# A helical minibinder on serine acetyltransferase

The surface of serine acetyltransferase covered by this binder was largely helical and hydrophobic, with leucines and phenylalanines lying among a few polar side chains. The binder, a 91-residue miniprotein, laid its three helices against it.

Target sequence: MGVFSRIREDVAAARTHDPAARSNTEVFLAYSGLHAVWTYRLTNRLWRHGLRLPARLLSQFSRFLTGIEIHPGATIGRRLFIDHGMGVVIGETAELGDDVMLYHAVTLGGTSRHGVARGEKRHPTLEDGVTVGAGAKVLGPITIGAWSTIGANAVVTKDAPPSSLLVGIPAQARPAKPETAEHARGGNLLP

Starting binder: SEKEEKYREFLERKYASAILLLAMMIEKKLDEGNLEEAQKEIKEYAKSMKKLFEEHYEEIMKNVKMTPEERKHVEQNMKNAEAVFKALEAL

Structure prediction before any mutation:
């Protein structure tokens, strides 16, 4: 898939998620979450080709402009949508499936406390369609099953099966109702 | 302020176009394994972006009313950006 096709797909996805979006031009020019993702795709390509310092430097510049930090080593699927985005951090070994949605101030963070080899999986995996509410912290090499919803400000440190609702500090998982999953995908859990 | 919002909008518009142009310019070089040419393009990108940021920094410092605290933040942000561009140029 070429650069233009991915951008068109991302713009369409952003318009689906954000009722305030008024045109493709506005989304392309003004949505910092998309600028961060597009930069990530370039830095990920550089990273995988061994151009690691250039990748890290461009990623840091992107963080400066967008307020969003995406490590070049992360694995991110299609149509990631980051709403507003200030304070989002996605770590080096994070794995995100397709159609993941993140709100502002979300951390996909690692645990590096003991004996973790360089590059070893230490950040979360978010399967397809996972939505992460504003301010949530998802920590460690855990897996959050597809179409789960993580509530705002939740602290998630354990695996969850697909279609879960995770709320609280520490987060407790329970089966999500279809209505709740649809709502979180639409972004209505945030102000 | 209205002027601060226009500056941010201008940077965002330039950044979106600039990063996509960079991606298009080096995608083929990366696919072909021509890493040295890809790095050259990144260095030229860094020079162009540095110049753009310096010009807009001068405009901001000259034309936008800021509190001393806001001025310090803008100055620090420019220093951070320059450090990144310098490092990219030195590749």

All structures, and all gains, losses and ties in affinity, were computational estimates rather than measurements. Each step mutated the parent, meaning the best design up to that point.

## The leucine patch and the groove along helix 1

The first step was L88->M, in binder helix 3, where the leucine had rested against target L57 and L58. The variant was predicted to be about as able to bind as its parent, which was retained. Methionine kept only L57, while binder L91 picked up L57 and binder Y45 reached target F61. Such small adjustments may have offset one another.

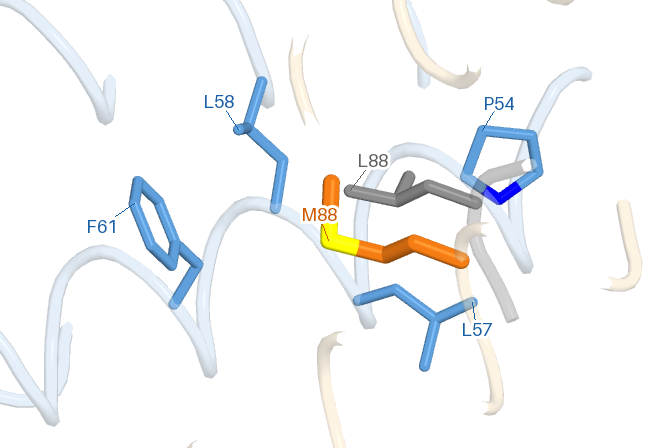
Binder L88->M beside target L57 and L58, with the old side chain gray, the new one orange and target residues blue. Only one of the repeated predictions is pictured each time, with dashes for its possible hydrogen bonds; the description keeps to bonds found in a majority of the models.

Next came A16->E in helix 1, replacing an alanine tucked against target F28 and H35. Predicted affinity worsened sharply, and the mutation was dropped. No reliable bound arrangement emerged. A site suited to a methyl group probably had neither the room nor the water for a carboxylate.

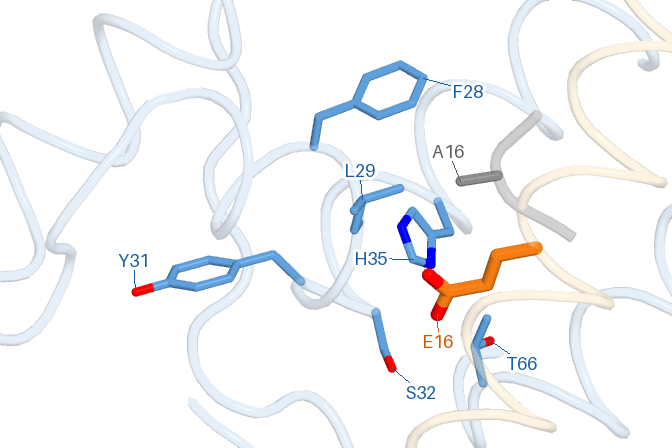
Binder A16->E, overlaid on the parent's pose, near target F28 and H35.

## The aromatic patch at target F61 and F64

A23->L in helix 1 was paired with F53->I in helix 2. The alanine had only grazed target L42, and the phenylalanine had lain against F61 and F64. As a result of the pair, computed affinity decreased, and the parent stayed. L23 reached target V3, W38 and L42, but I53 retained only F61. Either crowding at 23 or a poorer fit at 53 could have been responsible.

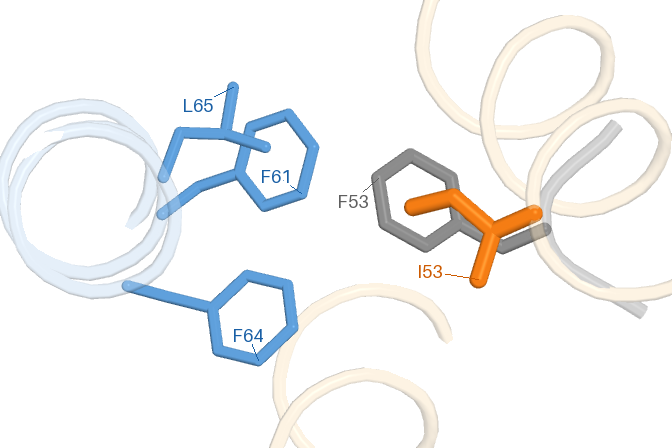
Binder F53->I with target F61, F64 and L65.

The following step combined N77->D and V84->I in helix 3, where the asparagine had touched target F64 and the valine L57 and F61. The modeled complex suggested tighter binding, and this variant became the parent. D77 stayed on F64, I84 met Q60 and F61, and binder Y15 and I19 gained packing in helix 1. The larger isoleucine may have filled its site better, although neither mutation was tested alone.

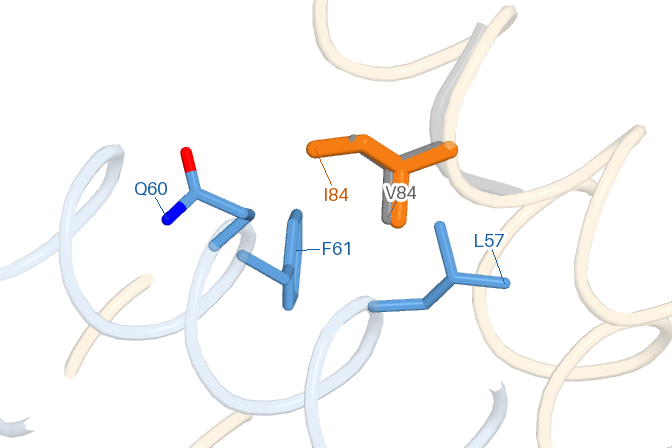
Binder V84->I among target L57, Q60 and F61.

L22->M in helix 1 and D77->S then altered residues that had leaned on target L42 and F64, respectively. This variant was expected to be less able to bind and was set aside. M22 found no lasting partner, S77 scarcely reached F64, and binder Y15 lost its hydrogen bond to target T39. Loosening at both sites plausibly contributed.

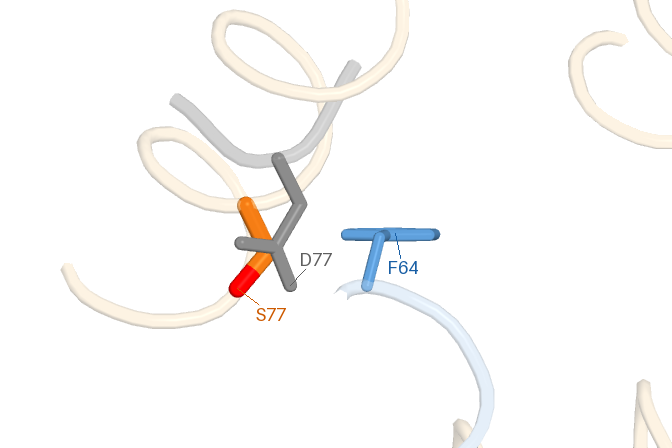
Binder D77->S next to target F64.

## Helix 2 at target L58 and L51

Y45->M removed a helix 2 ring that had contacted target L58. Predicted affinity was roughly maintained, so the parent was unchanged. Methionine only brushed L58, suggesting that close packing here contributed little.

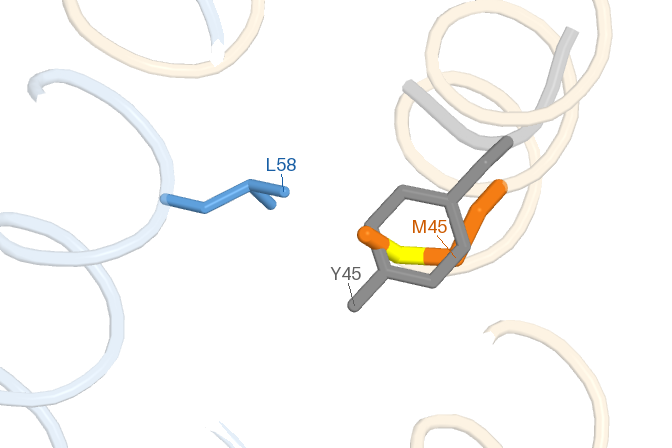
Binder Y45->M next to target L58.

A38->I enlarged a helix 2 residue that had lain just within reach of target L51. Computed affinity fell, and the alanine was kept. Isoleucine did settle against L51, but binder L35 lost target H49 and binder I19 lost L42. The added bulk may have made its own contact by displacing others.

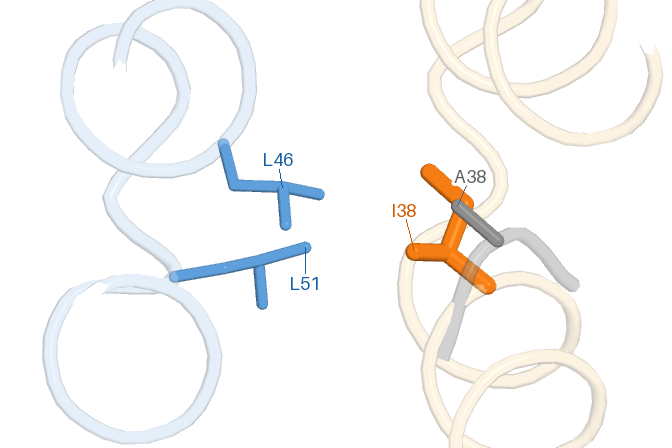
Binder A38->I near target L46 and L51.

## Helix 1 and the middle of the interface

E12->F and L30->A changed widely separated sites in helix 1. The glutamate had hydrogen-bonded to target S32 and lain against H35, while the leucine had nestled among R45, L46 and H49. Modeling suggested much looser binding, and the pair was discarded. The variant had no dependable docked position. Phenylalanine could not supply the glutamate's hydrogen bond, and alanine probably left a hollow, but their separate costs were unknown.

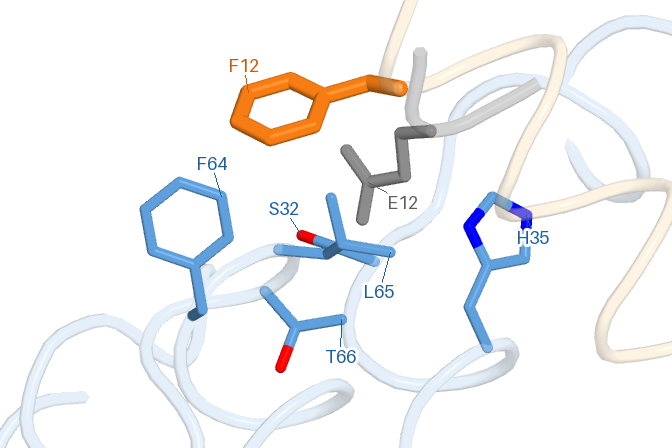
Binder E12->F near target S32, H35 and L65.

F53->M was then tried with N80->R in helix 3. In this parent F53 had touched target F64, and N80 had no consistent target partner. The variant was predicted to be better able to bind and became the parent. M53 lay against F61, binder L88 gained target P54, and R80 remained without a steady contact. Flexible methionine may have fitted the aromatic patch more easily, though an indirect or electrostatic contribution from arginine could not be excluded.

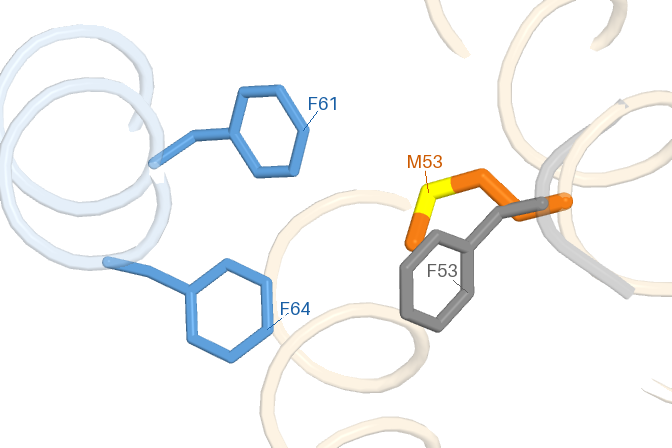
Binder F53->M beside target F61 and F64.

L30->A returned alongside E27->D, also in helix 1. E27 had lightly touched target V3 and R45, while L30, besides its packing, had made a backbone hydrogen bond to H49. Predicted affinity worsened greatly, and neither mutation was kept. Again no convincing complex formed. The shared L30->A mutation cast suspicion on the missing leucine without isolating it.

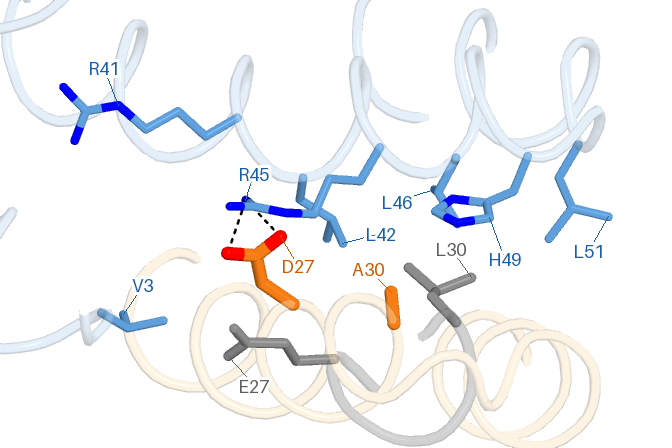
Binder L30->A and E27->D near target V3, R45, L46 and H49.

M53->Y put a ring in place of the methionine that had contacted target F61. Computed affinity decreased as a result, and methionine stayed. Tyrosine lay against F64 instead, and binder E12 lost its hydrogen bond to target H35. Like phenylalanine in the earlier parent, the rigid ring may have seated the binder less well. Reaching F61 was apparently not enough by itself, since isoleucine had also done so.

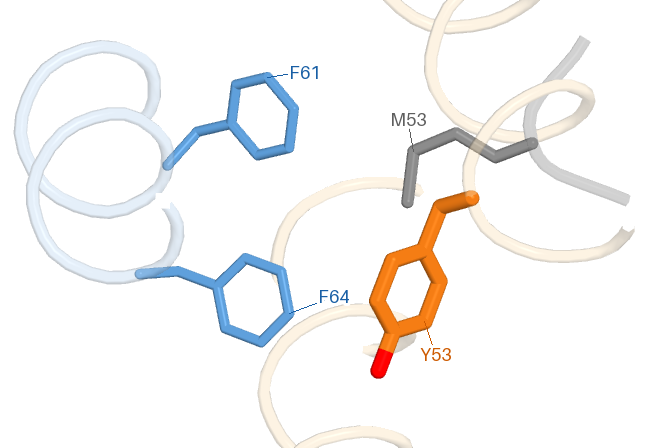
Binder M53->Y beside target F61 and F64.

## The flanks of the interface

M24->Y in helix 1 accompanied L88->V. The methionine had touched target V3, and the leucine had spanned P54, L57 and L58. The model indicated far looser binding than the parent's, which was retained. Y24 moved onto F4, and V88 reached only L57. Methionine at 88 had also kept only L57 without evident cost, so lost contacts alone did not explain the result. Valine's short, branched shape or tyrosine's bulk may have mattered.

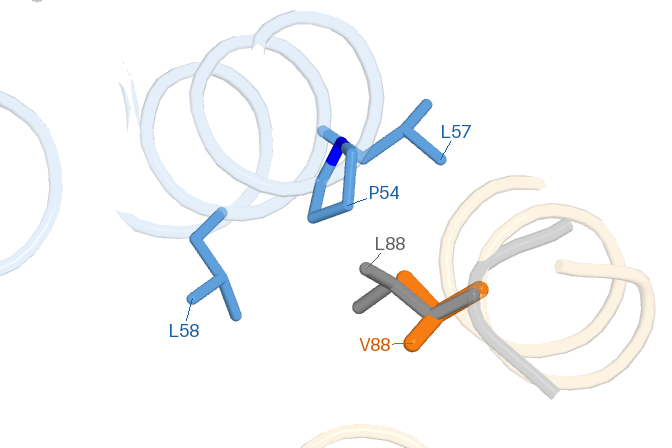
Binder L88->V with target P54, L57 and L58.

A23->R and A81->S replaced alanines that had sat against target L42 and, from helix 3, F64. The variant was expected to be much less able to bind and was abandoned. Its placement on the target was uncertain. A long cation beside hydrophobic L42 and near target R41 seemed the likelier difficulty, although serine's share was unresolved.

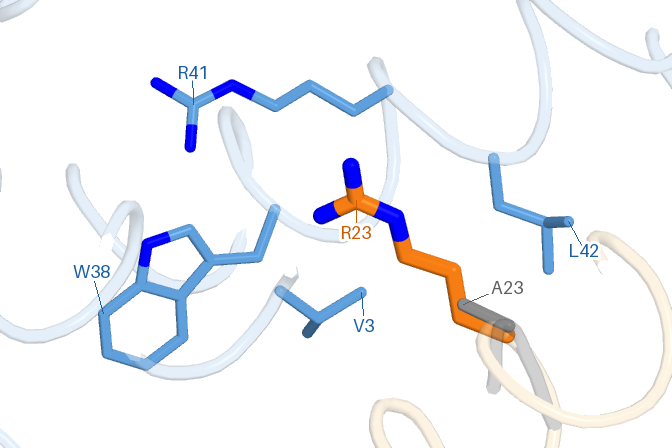
Binder A23->R near target W38, R41 and L42.

L35->W in helix 2 was combined with L91->Y in the terminal loop. L35 had contacted target H49 and L51, and L91 had contacted L53 and P54. Predicted affinity worsened markedly, so both leucines stayed. Y91 kept the same partners, but W35 lost L51, and the backbone hydrogen bond between binder L30 and target H49 disappeared. The large indole may have pried this corner apart, though tyrosine could also have contributed.

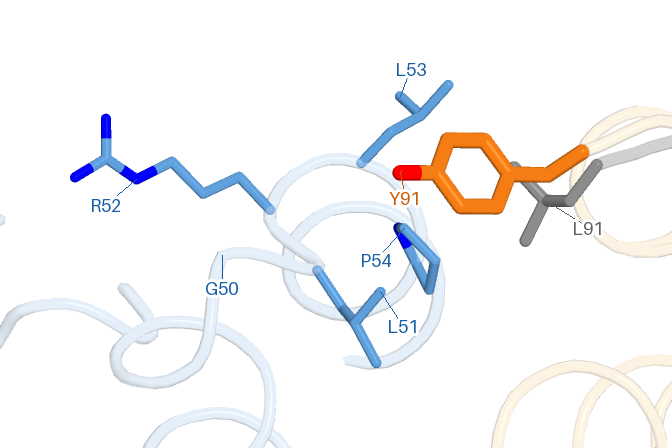
Binder L91->Y beside target L53 and P54.

## Around target F64 and H49

A81->N changed the helix 3 alanine facing target F64, this time alone. Computed affinity increased, and the variant became the parent. N81 touched both F61 and F64, while binder Y7 and R8 also closed onto F64. The somewhat larger side chain probably filled space beside the rings, where an uncharged amide could pack despite its polarity.

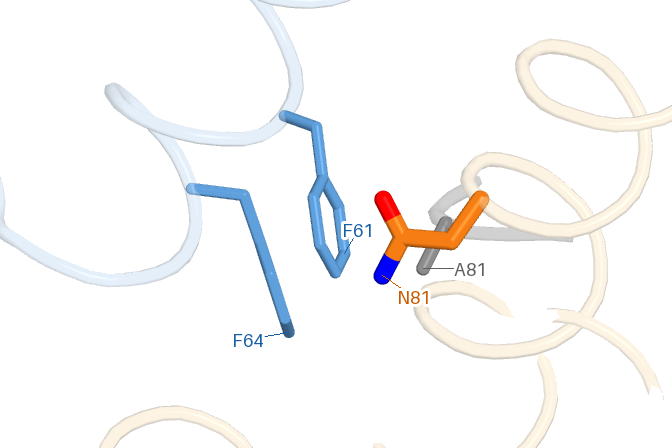
Binder A81->N beside target F61 and F64.

R8->F in helix 1 came with L35->I. The arginine had lain on target F64, and the leucine on H49 and L51. The modeled complex suggested looser binding, and the pair was dropped. Both replacements kept their partners, but binder Y7 lost target F64, Y15 lost packing on T39, and L30 lost L46. Either change in shape might have unsettled these other contacts.

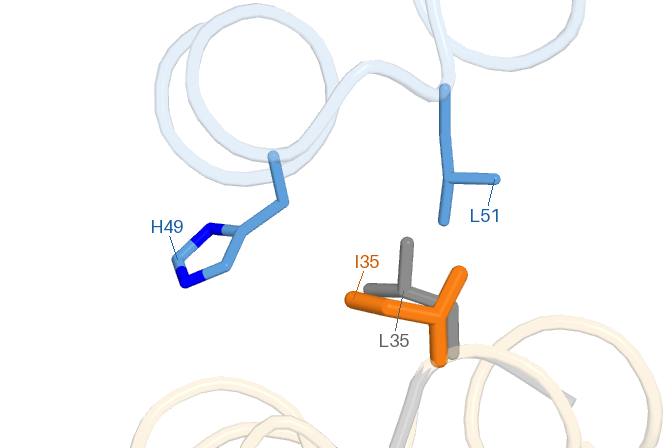
Binder L35->I next to target H49 and L51.

L30->Q altered the leucine held among target R45, L46 and H49. The variant was predicted to be far less able to bind, and leucine was retained. No trustworthy bound arrangement was found. This single mutation, consistent with both alanine variants, implied that the site needed a side chain both substantial and nonpolar.

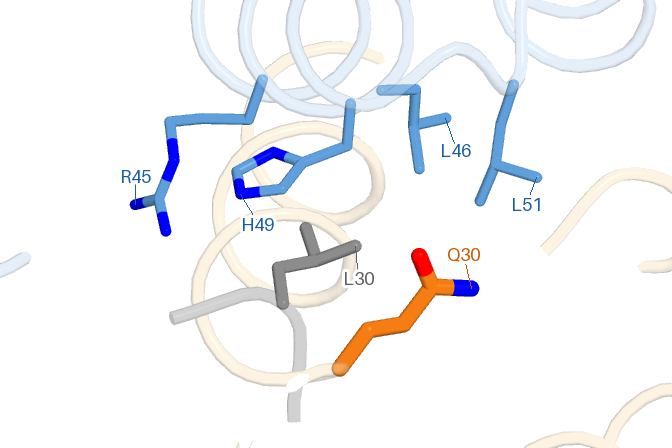
Binder L30->Q, overlaid on the parent's pose, among target R45, L46, H49 and L51.

## The resulting complex

The best design carried F53->M, N77->D, N80->R, A81->N and V84->I. Its interface was modeled with confidence, and it was predicted to bind far better than the starting design.

Final binder: SEKEEKYREFLERKYASAILLLAMMIEKKLDEGNLEEAQKEIKEYAKSMKKLMEEHYEEIMKNVKMTPEERKHVEQDMKRNEAIFKALEAL

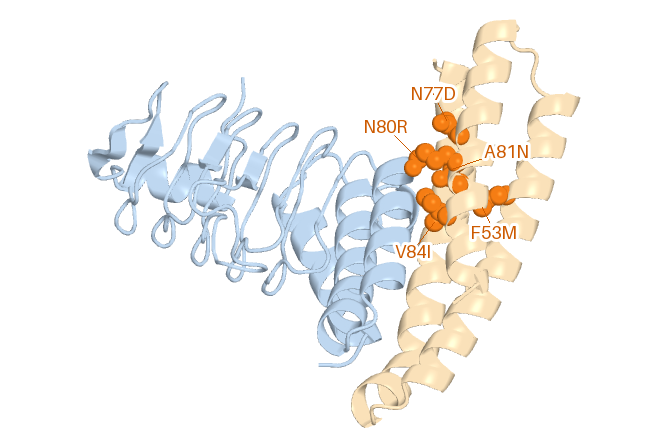
The whole final complex, with the target pale blue, the binder pale orange and side chains that differ from the start as orange spheres.

## What the target asked of a binder

The predictions favored a closely fitted helix 1, with leucine at binder position 30 against target R45, L46 and H49, and a small residue at 16 against H35. Binder E12 and Y15 supplied hydrogen bonds to target S32, H35 and T39, while I19, L22, A23 and I26 covered target L42 with nonpolar side chains.

Around target F61 and F64, the predictions favored moderate size: methionine over tyrosine at binder 53 and asparagine over alanine at 81. D77, R80 and I84 belonged to favored pairs, without individual proof. Binder L88 covered the neighboring leucine patch, where methionine was tolerated, as it was at 45.

The clearest things to avoid were glutamate at binder 16, glutamine at 30 and added bulk at 38. Paired mutations also argued, less firmly, against shrinking 30 or 88, enlarging 23 and replacing L35. Throughout, a new contact did not guarantee better predicted binding, and the fit of the surrounding residues appeared to matter as much.